Engineer: The binder covers a patch of strand, loop and helix in the C-terminal part of SixA, a phosphohistidine phosphatase from Neisseriaceae.

The target sequence is: MDLILWRHAEAEDSRNDMARRLTIKGQQQAKSSAQWLHQHLPNNFQVFCSEAVRAQQTAEFLKQPLTINKLLNPNSHPLNLATFLQQQNAASSTQIWVGHQPWIGQFCAYLLNGIWLPQQFWSVKKSAFWWFDVRFYQQRHQARLKVVLAPAALK

The starting design, a 66-residue minibinder, is: MEDLLPLVGRRADDLLDMEAVIVDAEAVPEGGRRYLIMRVEHEGRTYRVKADAISLTILDIREIPQ

Modelled complex:
Amino acid sequence: MDLILWRHAEAEDSRNDMARRLTIKGQQQAKSSAQWLHQHLPNNFQVFCSEAVRAQQTAEFLKQPLTINKLLNPNSHPLNLATFLQQQNAASSTQIWVGHQPWIGQFCAYLLNGIWLPQQFWSVKKSAFWWFDVRFYQQRHQARLKVVLAPAALK
Amino acid sequence: MEDLLPLVGRRADDLLDMEAVIVDAEAVPEGGRRYLIMRVEHEGRTYRVKADAISLTILDIREIPQ
Repeated sequence: MDLILWRHAEAEDSRNDMARRLTIKGQQQAKSSAQWLHQHLPNNFQVFCSEAVRAQQTAEFLKQPLTINKLLNPNSHPLNLATFLQQQNAASSTQIWVGHQPWIGQFCAYLLNGIWLPQQFWSVKKSAFWWFDVRFYQQRHQARLKVVLAPAALK
Repeated sequence: MEDLLPLVGRRADDLLDMEAVIVDAEAVPEGGRRYLIMRVEHEGRTYRVKADAISLTILDIREIPQ
């Protein structure tokens, strides 16, 4: 399966964390990432995003139906995401997960290494995405990273 | 044109701060350790980057022909 892990774009500061909206810069970041994704994704893909407004606003630039999934929320644990990924085992599927640091960088490291190491993570930039090819052998995964892009690289 | 060779000894995610694109990566076992082998594109040049898969420390960077 193809799995794209996409960190939400820049958001405004607010006391209500889950309601923080994208900045003007964040909107441009998300638009740039979404345009690149549209040029390289198949026509048929699923989009999952966190309940946080900033994640939903980021994902909306794909102009596809969104499935809200609380497992993608800011305080999620990567091992719960590993379980969810195994349940999605479909060799021809393409999925985009829009989420947050630190779990998104921790999950990137988990996918690449094949093992969970609690202190290992990648520094995923705002609106950056990591595109994996993920294959399963029973209850084990093998992941290959196909591309990492951040909005700054999309000029 | 900046090259990536000065990043040896730094964390692999510093490649992204240089606006480099990782276009392939795989963790491979060797001699009881795991290494992250990456193909990286930056300013029209292609590099092979080897990092420790645990610490993400860049161990070697080599420019490769296209």

How do they meet?

Analyst: Every structure and change in binding here is computed, not measured. The binder's first strand pairs with a target strand, binder Ile22 and Ala25 making backbone hydrogen bonds to target Val148 and Leu145. Binder Ala12, Asp13, Leu36 and Leu56 gather around target Trp122. Salt bridges join binder Asp17 to target Lys125, and binder Asp24 and Glu26 to target Arg144. Each mutant is made from the best binder so far, the incumbent, and compared with it.

Engineer: Is the effect of Asp24 to Gln with Ile54 to Asp positive, negative or null?

Analyst: Negative for predicted affinity. In the incumbent, Asp24 pairs with target Arg144, and loop residue Ile54 rests on target Leu117. The mutant cannot be placed reliably. Losing a salt bridge or putting a charge beside a leucine could each be responsible.

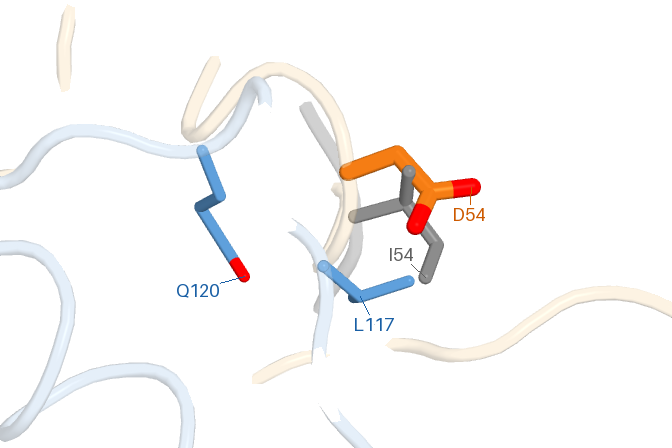
Ile54 to Asp near target Leu117 and Gln120, with the old side chain gray, the new one orange and target residues blue. Each close-up shows one of several predicted models, with close polar atoms joined by dashes; only those that persist from model to model count as bonds in the text.

Engineer: What happens to affinity with Asp13 to Lys?

Analyst: It is predicted to fall. Asp13, in the first helix, lies against target Trp122 and Ser123 and hydrogen-bonds to the latter's backbone. The mutant's pose is uncertain, but a long, positive lysine probably cannot replace that short hydrogen-bond acceptor.

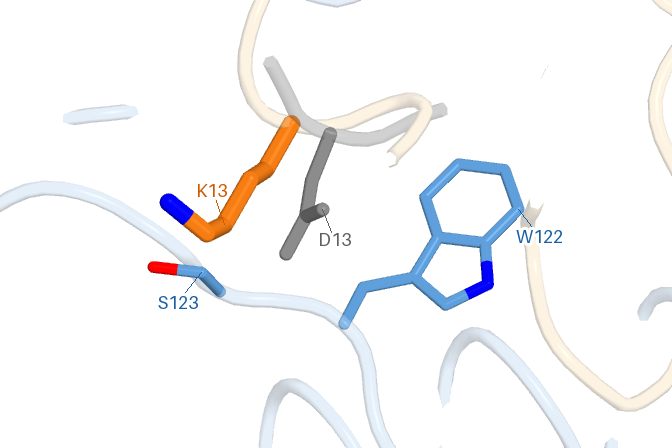
Asp13 to Lys beside target Trp122 and Ser123.

Engineer: Rank Leu16 to Gln plus Asp24 to Ser against the incumbent.

Analyst: The incumbent is predicted to bind more strongly. Its helix residue Leu16 only grazes target Ser123, Trp130 and Val148, and the mutant has no dependable pose. Serine gives up the charge that pairs with target Arg144, though either edit could be at fault.

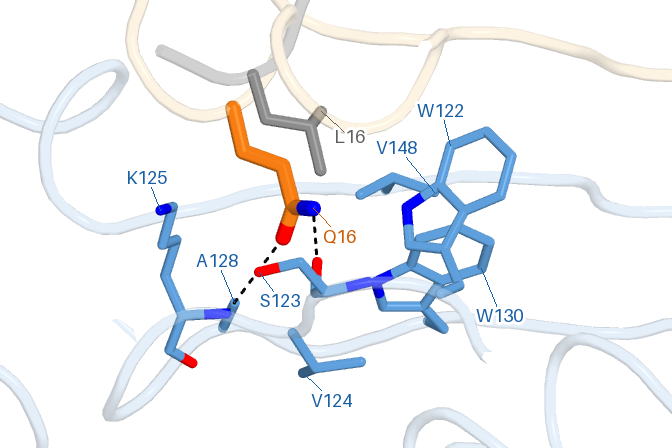
Leu16 to Gln among target Ser123, Lys125, Trp130 and Val148.

Engineer: Is the binder worse after Val21 to Leu?

Analyst: Yes, it is expected to bind worse. Val21, on the pairing strand, sits against target Leu149. Where leucine settles is unclear; valine's compact, beta-branched shape may suit both the strand and the available space better.

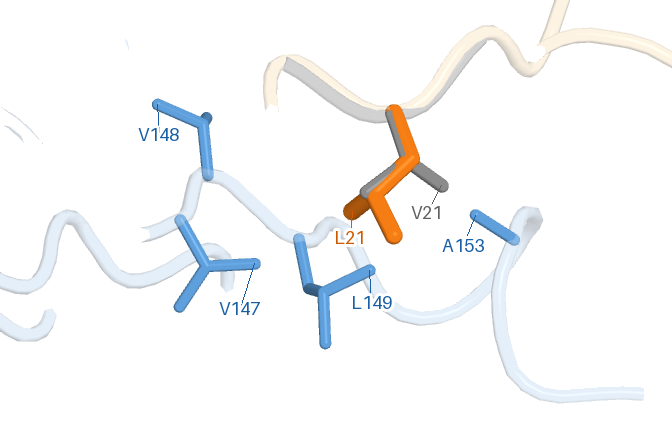
Val21 to Leu, laid onto the earlier design's pose, near target Val148, Leu149 and Ala153.

Engineer: Quick check on Ala27 to Thr: gain, loss or wash?

Analyst: A predicted gain. In the first strand, Ala27 hardly reaches target Leu112 and Asn113, whereas threonine hydrogen-bonds to the backbone of that leucine. The added hydroxyl plausibly anchors this part of the strand. Thr27 is carried forward.

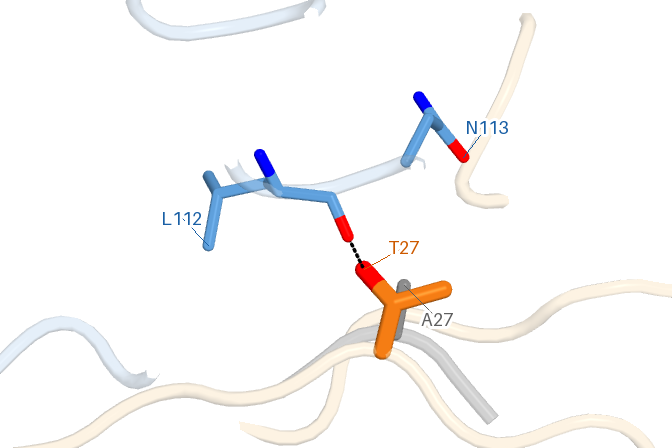
Ala27 to Thr beside target Leu112 and Asn113.

Engineer: Is Ile22 to Leu with Leu36 to Ala positive, negative or null?

Analyst: Strongly negative for computed affinity. Ile22 meets target Val148 through both backbone and side chain, while Leu36, on the second strand, touches target Leu112 and Trp122. No trustworthy pose emerges. Alanine may leave a hydrophobic gap, and leucine may disturb the strand pairing.

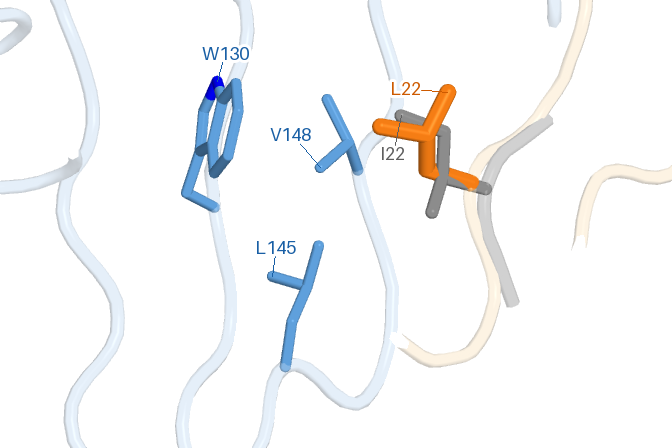
Ile22 to Leu near target Trp130, Leu145 and Val148.

Engineer: What happens when Glu19 to Ala and Leu36 to Tyr go in?

Analyst: Predicted affinity rises, and both edits stay. Tyr36 keeps the packing against target Leu112 and Trp122 and adds a hydrogen bond to target Asn113, so a ring with a polar tip seems to suit this spot. Loop residue Ala19 still touches target Ala152 but lacks glutamate's salt bridge to target Lys155. Binder Ala25 also loses its backbone bond, and binder Glu26 its salt bridge. Neither edit can take sole credit.

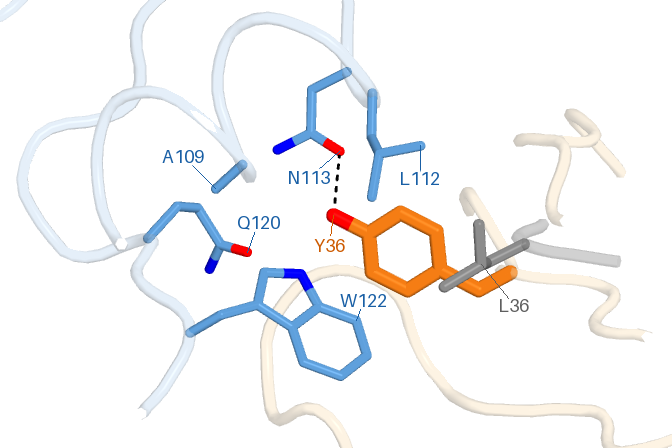
Leu36 to Tyr among target Leu112, Asn113 and Trp122.

Engineer: Which binds more strongly, the incumbent or a mutant with only Leu16 to Gln?

Analyst: The incumbent, by prediction. Its Leu16 now nestles against target Val148. Glutamine trades that for contact with target Lys125 and a hydrogen bond to the backbone of target Ser123, which apparently do not repay the lost hydrophobic packing.

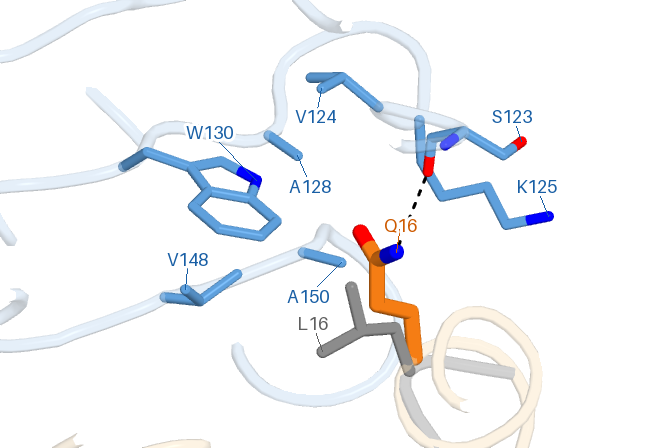
Leu16 to Gln near target Ser123, Lys125 and Val148.

Engineer: Is the binder worse after Ser55 to Thr and Pro65 to Glu?

Analyst: No, modelled binding is about the same. Neither loop position has a lasting contact with the target, before or after. The incumbent stays.

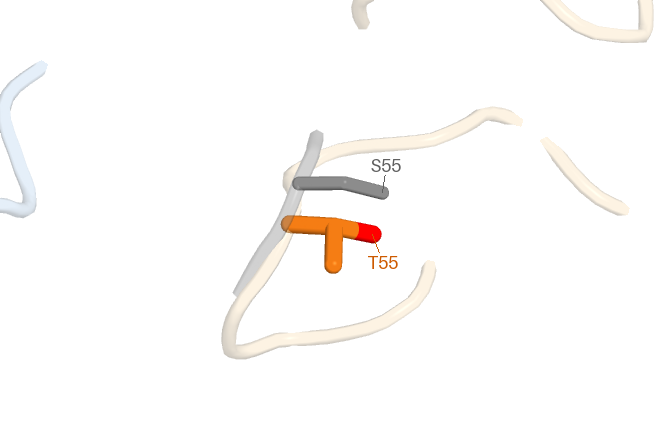
Ser55 to Thr, with no target residue close enough to draw.

Engineer: Met38 to Leu: gain, loss or wash?

Analyst: A computed gain, so Leu38 is kept. Either side chain at this second-strand position only brushes target Trp122. Elsewhere, binder Ile22 gains contact with that tryptophan and binder Asp24 loses its salt bridge. The direct contacts do not explain the result; subtle repacking might.

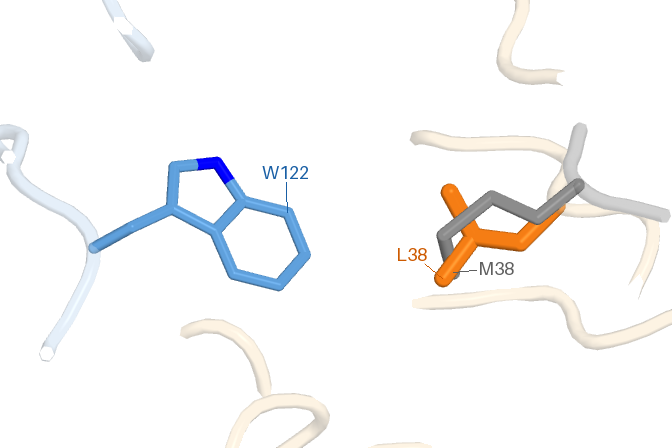
Met38 to Leu near target Trp122.

Engineer: Is the effect of Val21 to Arg with Tyr36 to Arg positive, negative or null?

Analyst: Negative, with a large predicted drop. Val21 covers target Leu149, and Tyr36 fits against target Leu112, Asn113 and Trp122. The mutant's placement is unresolved, but both edits bring charge to mostly hydrophobic surfaces, where shedding water is probably costly.

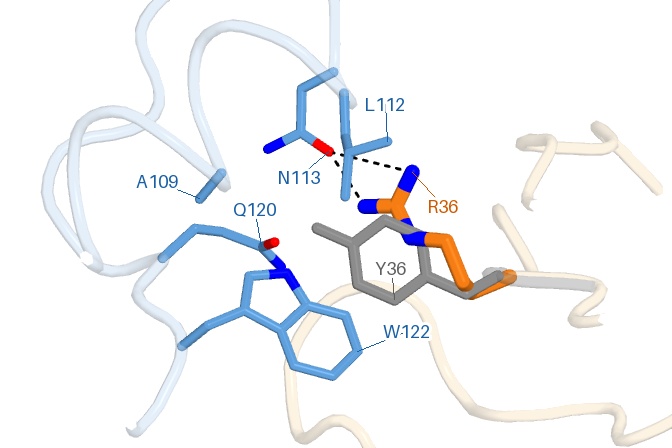
Tyr36 to Arg among target Leu112, Asn113 and Trp122.

Engineer: What do Ala19 to Asn and Val21 to Tyr do to affinity?

Analyst: It falls sharply in the prediction. Asn19 only skims target Ala152 and Ala153, loosening alanine's contact with the former. Tyr21 still meets target Leu149 and also reaches target Ala153, hydrogen-bonding to its backbone. The contacts alone do not explain so large a loss; bulkier side chains may fit this corner poorly.

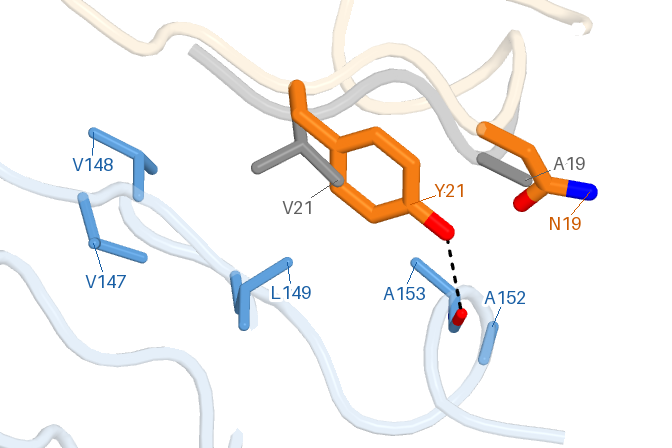
Val21 to Tyr and Ala19 to Asn near target Leu149, Ala152 and Ala153.

Engineer: How does Ala25 to Lys with Ile54 to Tyr rank against the incumbent?

Analyst: The incumbent has the stronger predicted binding. Lys25 keeps alanine's contact with target Leu145 and adds packing and a hydrogen bond at target Leu112. Tyr54 meets target Leu117 and bonds through its backbone to target Gln120, which Ile54 now scarcely touches. However, binder Thr27 loses its own bond to target Leu112, and binder Ile22 and Tyr36 lose packing against target Trp122 and Asn113, respectively. The new contacts may displace more useful ones.

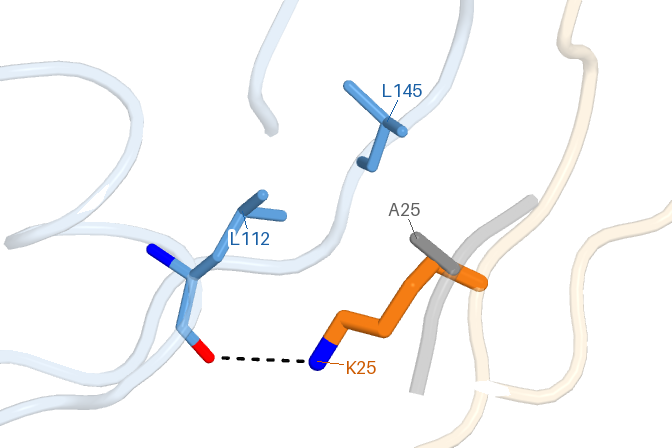
Ala25 to Lys beside target Leu112 and Leu145.

Engineer: Does Leu56 to Tyr make a worse binder?

Analyst: No, it is predicted to bind about as well. On the fourth strand, tyrosine preserves leucine's contact with target Trp122, and also touches target Phe121 and bonds to its backbone. Binder Ile22, Tyr36 and Ala53 give up contacts, perhaps cancelling the benefit. Leu56 stays.

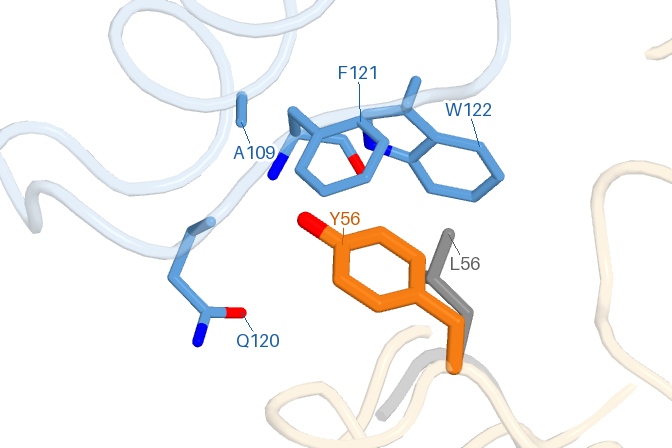
Leu56 to Tyr near target Gln120, Phe121 and Trp122.

Engineer: Quick check on Ala19 to Asp: gain, loss or wash?

Analyst: A predicted loss. Alanine touches target Ala152, and aspartate reaches target Ala153 as well. Those methyl groups offer a carboxylate no partner, so the extra contact may carry a desolvation cost.

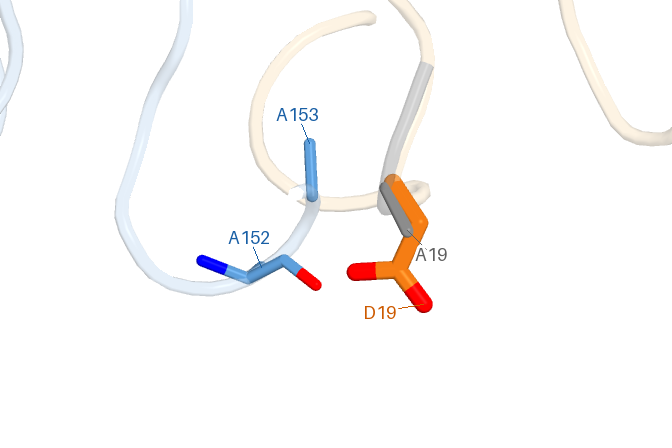
Ala19 to Asp beside target Ala152 and Ala153.

Engineer: Is Ala25 to Gly with Glu26 to Trp positive, negative or null?

Analyst: Positive for modelled affinity, and both join the incumbent. Gly25 exchanges packing against target Leu145 for a backbone hydrogen bond with it. Glu26 has no stable contact by now, whereas Trp26 lies against target Arg144, possibly as a cation–pi pair. Binder Asp24 regains its salt bridge to that arginine, while binder Ile22 leaves target Trp122. The two edits' contributions cannot be separated.

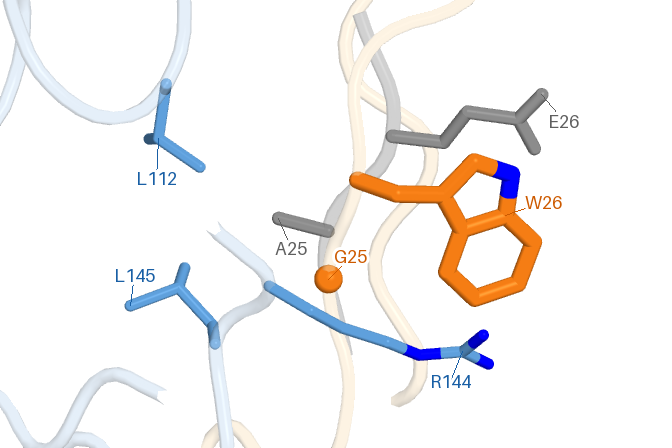
Ala25 to Gly and Glu26 to Trp near target Leu112, Arg144 and Leu145.

Engineer: What happens with Asp14 to Ala and Leu16 to Gln?

Analyst: Computed affinity falls. Helix position 14 has no persistent target contact in either form. Gln16 leaves target Val148 and hydrogen-bonds to the backbones of target Ser123 and Lys125. Its earlier result alone makes glutamine the likelier cause.

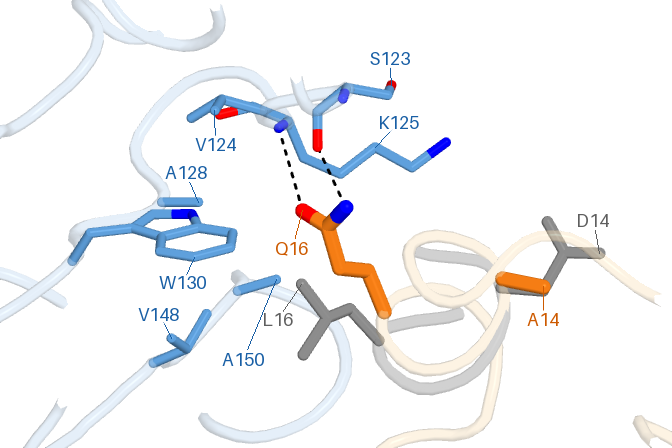
Leu16 to Gln and Asp14 to Ala, with target Ser123, Lys125 and Val148.

Engineer: Which is stronger, the incumbent or Leu15 to Ile with Thr46 to Val?

Analyst: Neither; their predicted binding looks equivalent. These positions, in the first helix and third strand, do not steadily engage the target before or after. The edits are not kept.

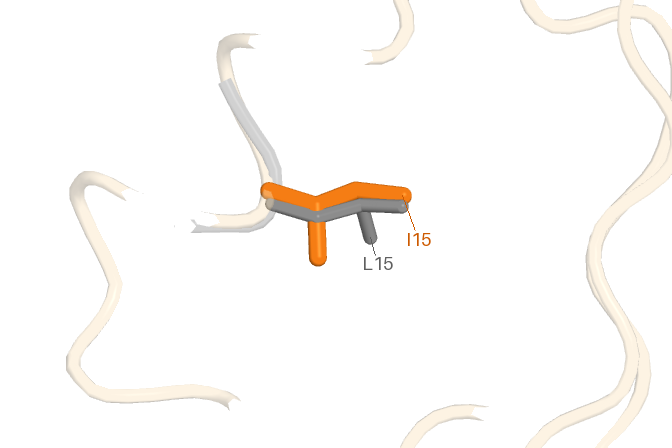
Leu15 to Ile, with no target residue near enough to show.

Engineer: Is the present incumbent worse after Leu16 to Gln alone?

Analyst: Yes, it is predicted to bind worse. Glutamine again swaps packing against target Val148 for contact with target Lys125 and a bond to the backbone of target Ser123. That supports a hydrophobic preference here, and Leu16 stays.

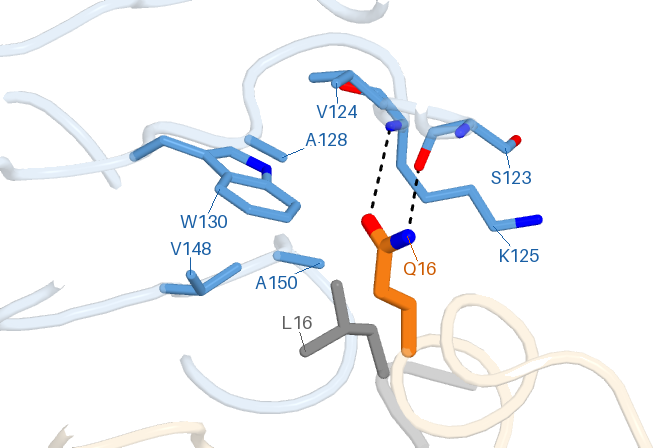
Leu16 to Gln beside target Ser123, Lys125 and Val148.

Engineer: Which design comes out best overall?

Analyst: The one carrying Glu19 to Ala, Ala25 to Gly, Glu26 to Trp, Ala27 to Thr, Leu36 to Tyr and Met38 to Leu. It is predicted to bind far better than the start, with a confidently modelled interface.

Its sequence is: MEDLLPLVGRRADDLLDMAAVIVDGWTVPEGGRRYYILRVEHEGRTYRVKADAISLTILDIREIPQ

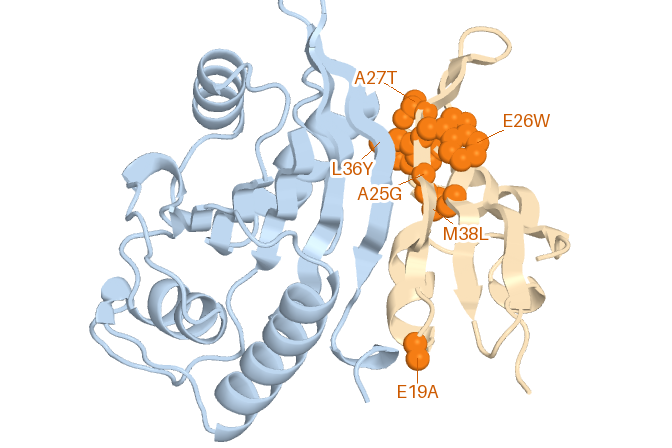
The final complex, with the target pale blue, the binder pale orange and side chains that differ from the start as orange spheres.

Engineer: What does this target want from a binder?

Analyst: The predictions favor strand pairing from binder Ile22 and Gly25 to target Val148 and Leu145, flanked by modest nonpolar side chains: binder Leu16, Ala19 and Val21 against target Val148, Ala152 and Leu149. Around target Trp122, they favor the binder's short Asp13, aromatic Tyr36 and either leucine or tyrosine at 56, with Leu38 nearby. Hydroxyls on binder Thr27 and Tyr36 suit the target's Leu112 backbone and Asn113, while acidic Asp24 and aromatic Trp26 on the binder share target Arg144. Support for positions 22, 24, 25, 26 and 36 comes only from paired edits.

The predictions disfavor lysine at binder position 13, glutamine at 16, aspartate at 19 and larger residues at 21. Less certainly, they argue against removing the acid at 24 or putting alanine or arginine at 36. An extra hydrogen bond seems to help most when the existing packing survives.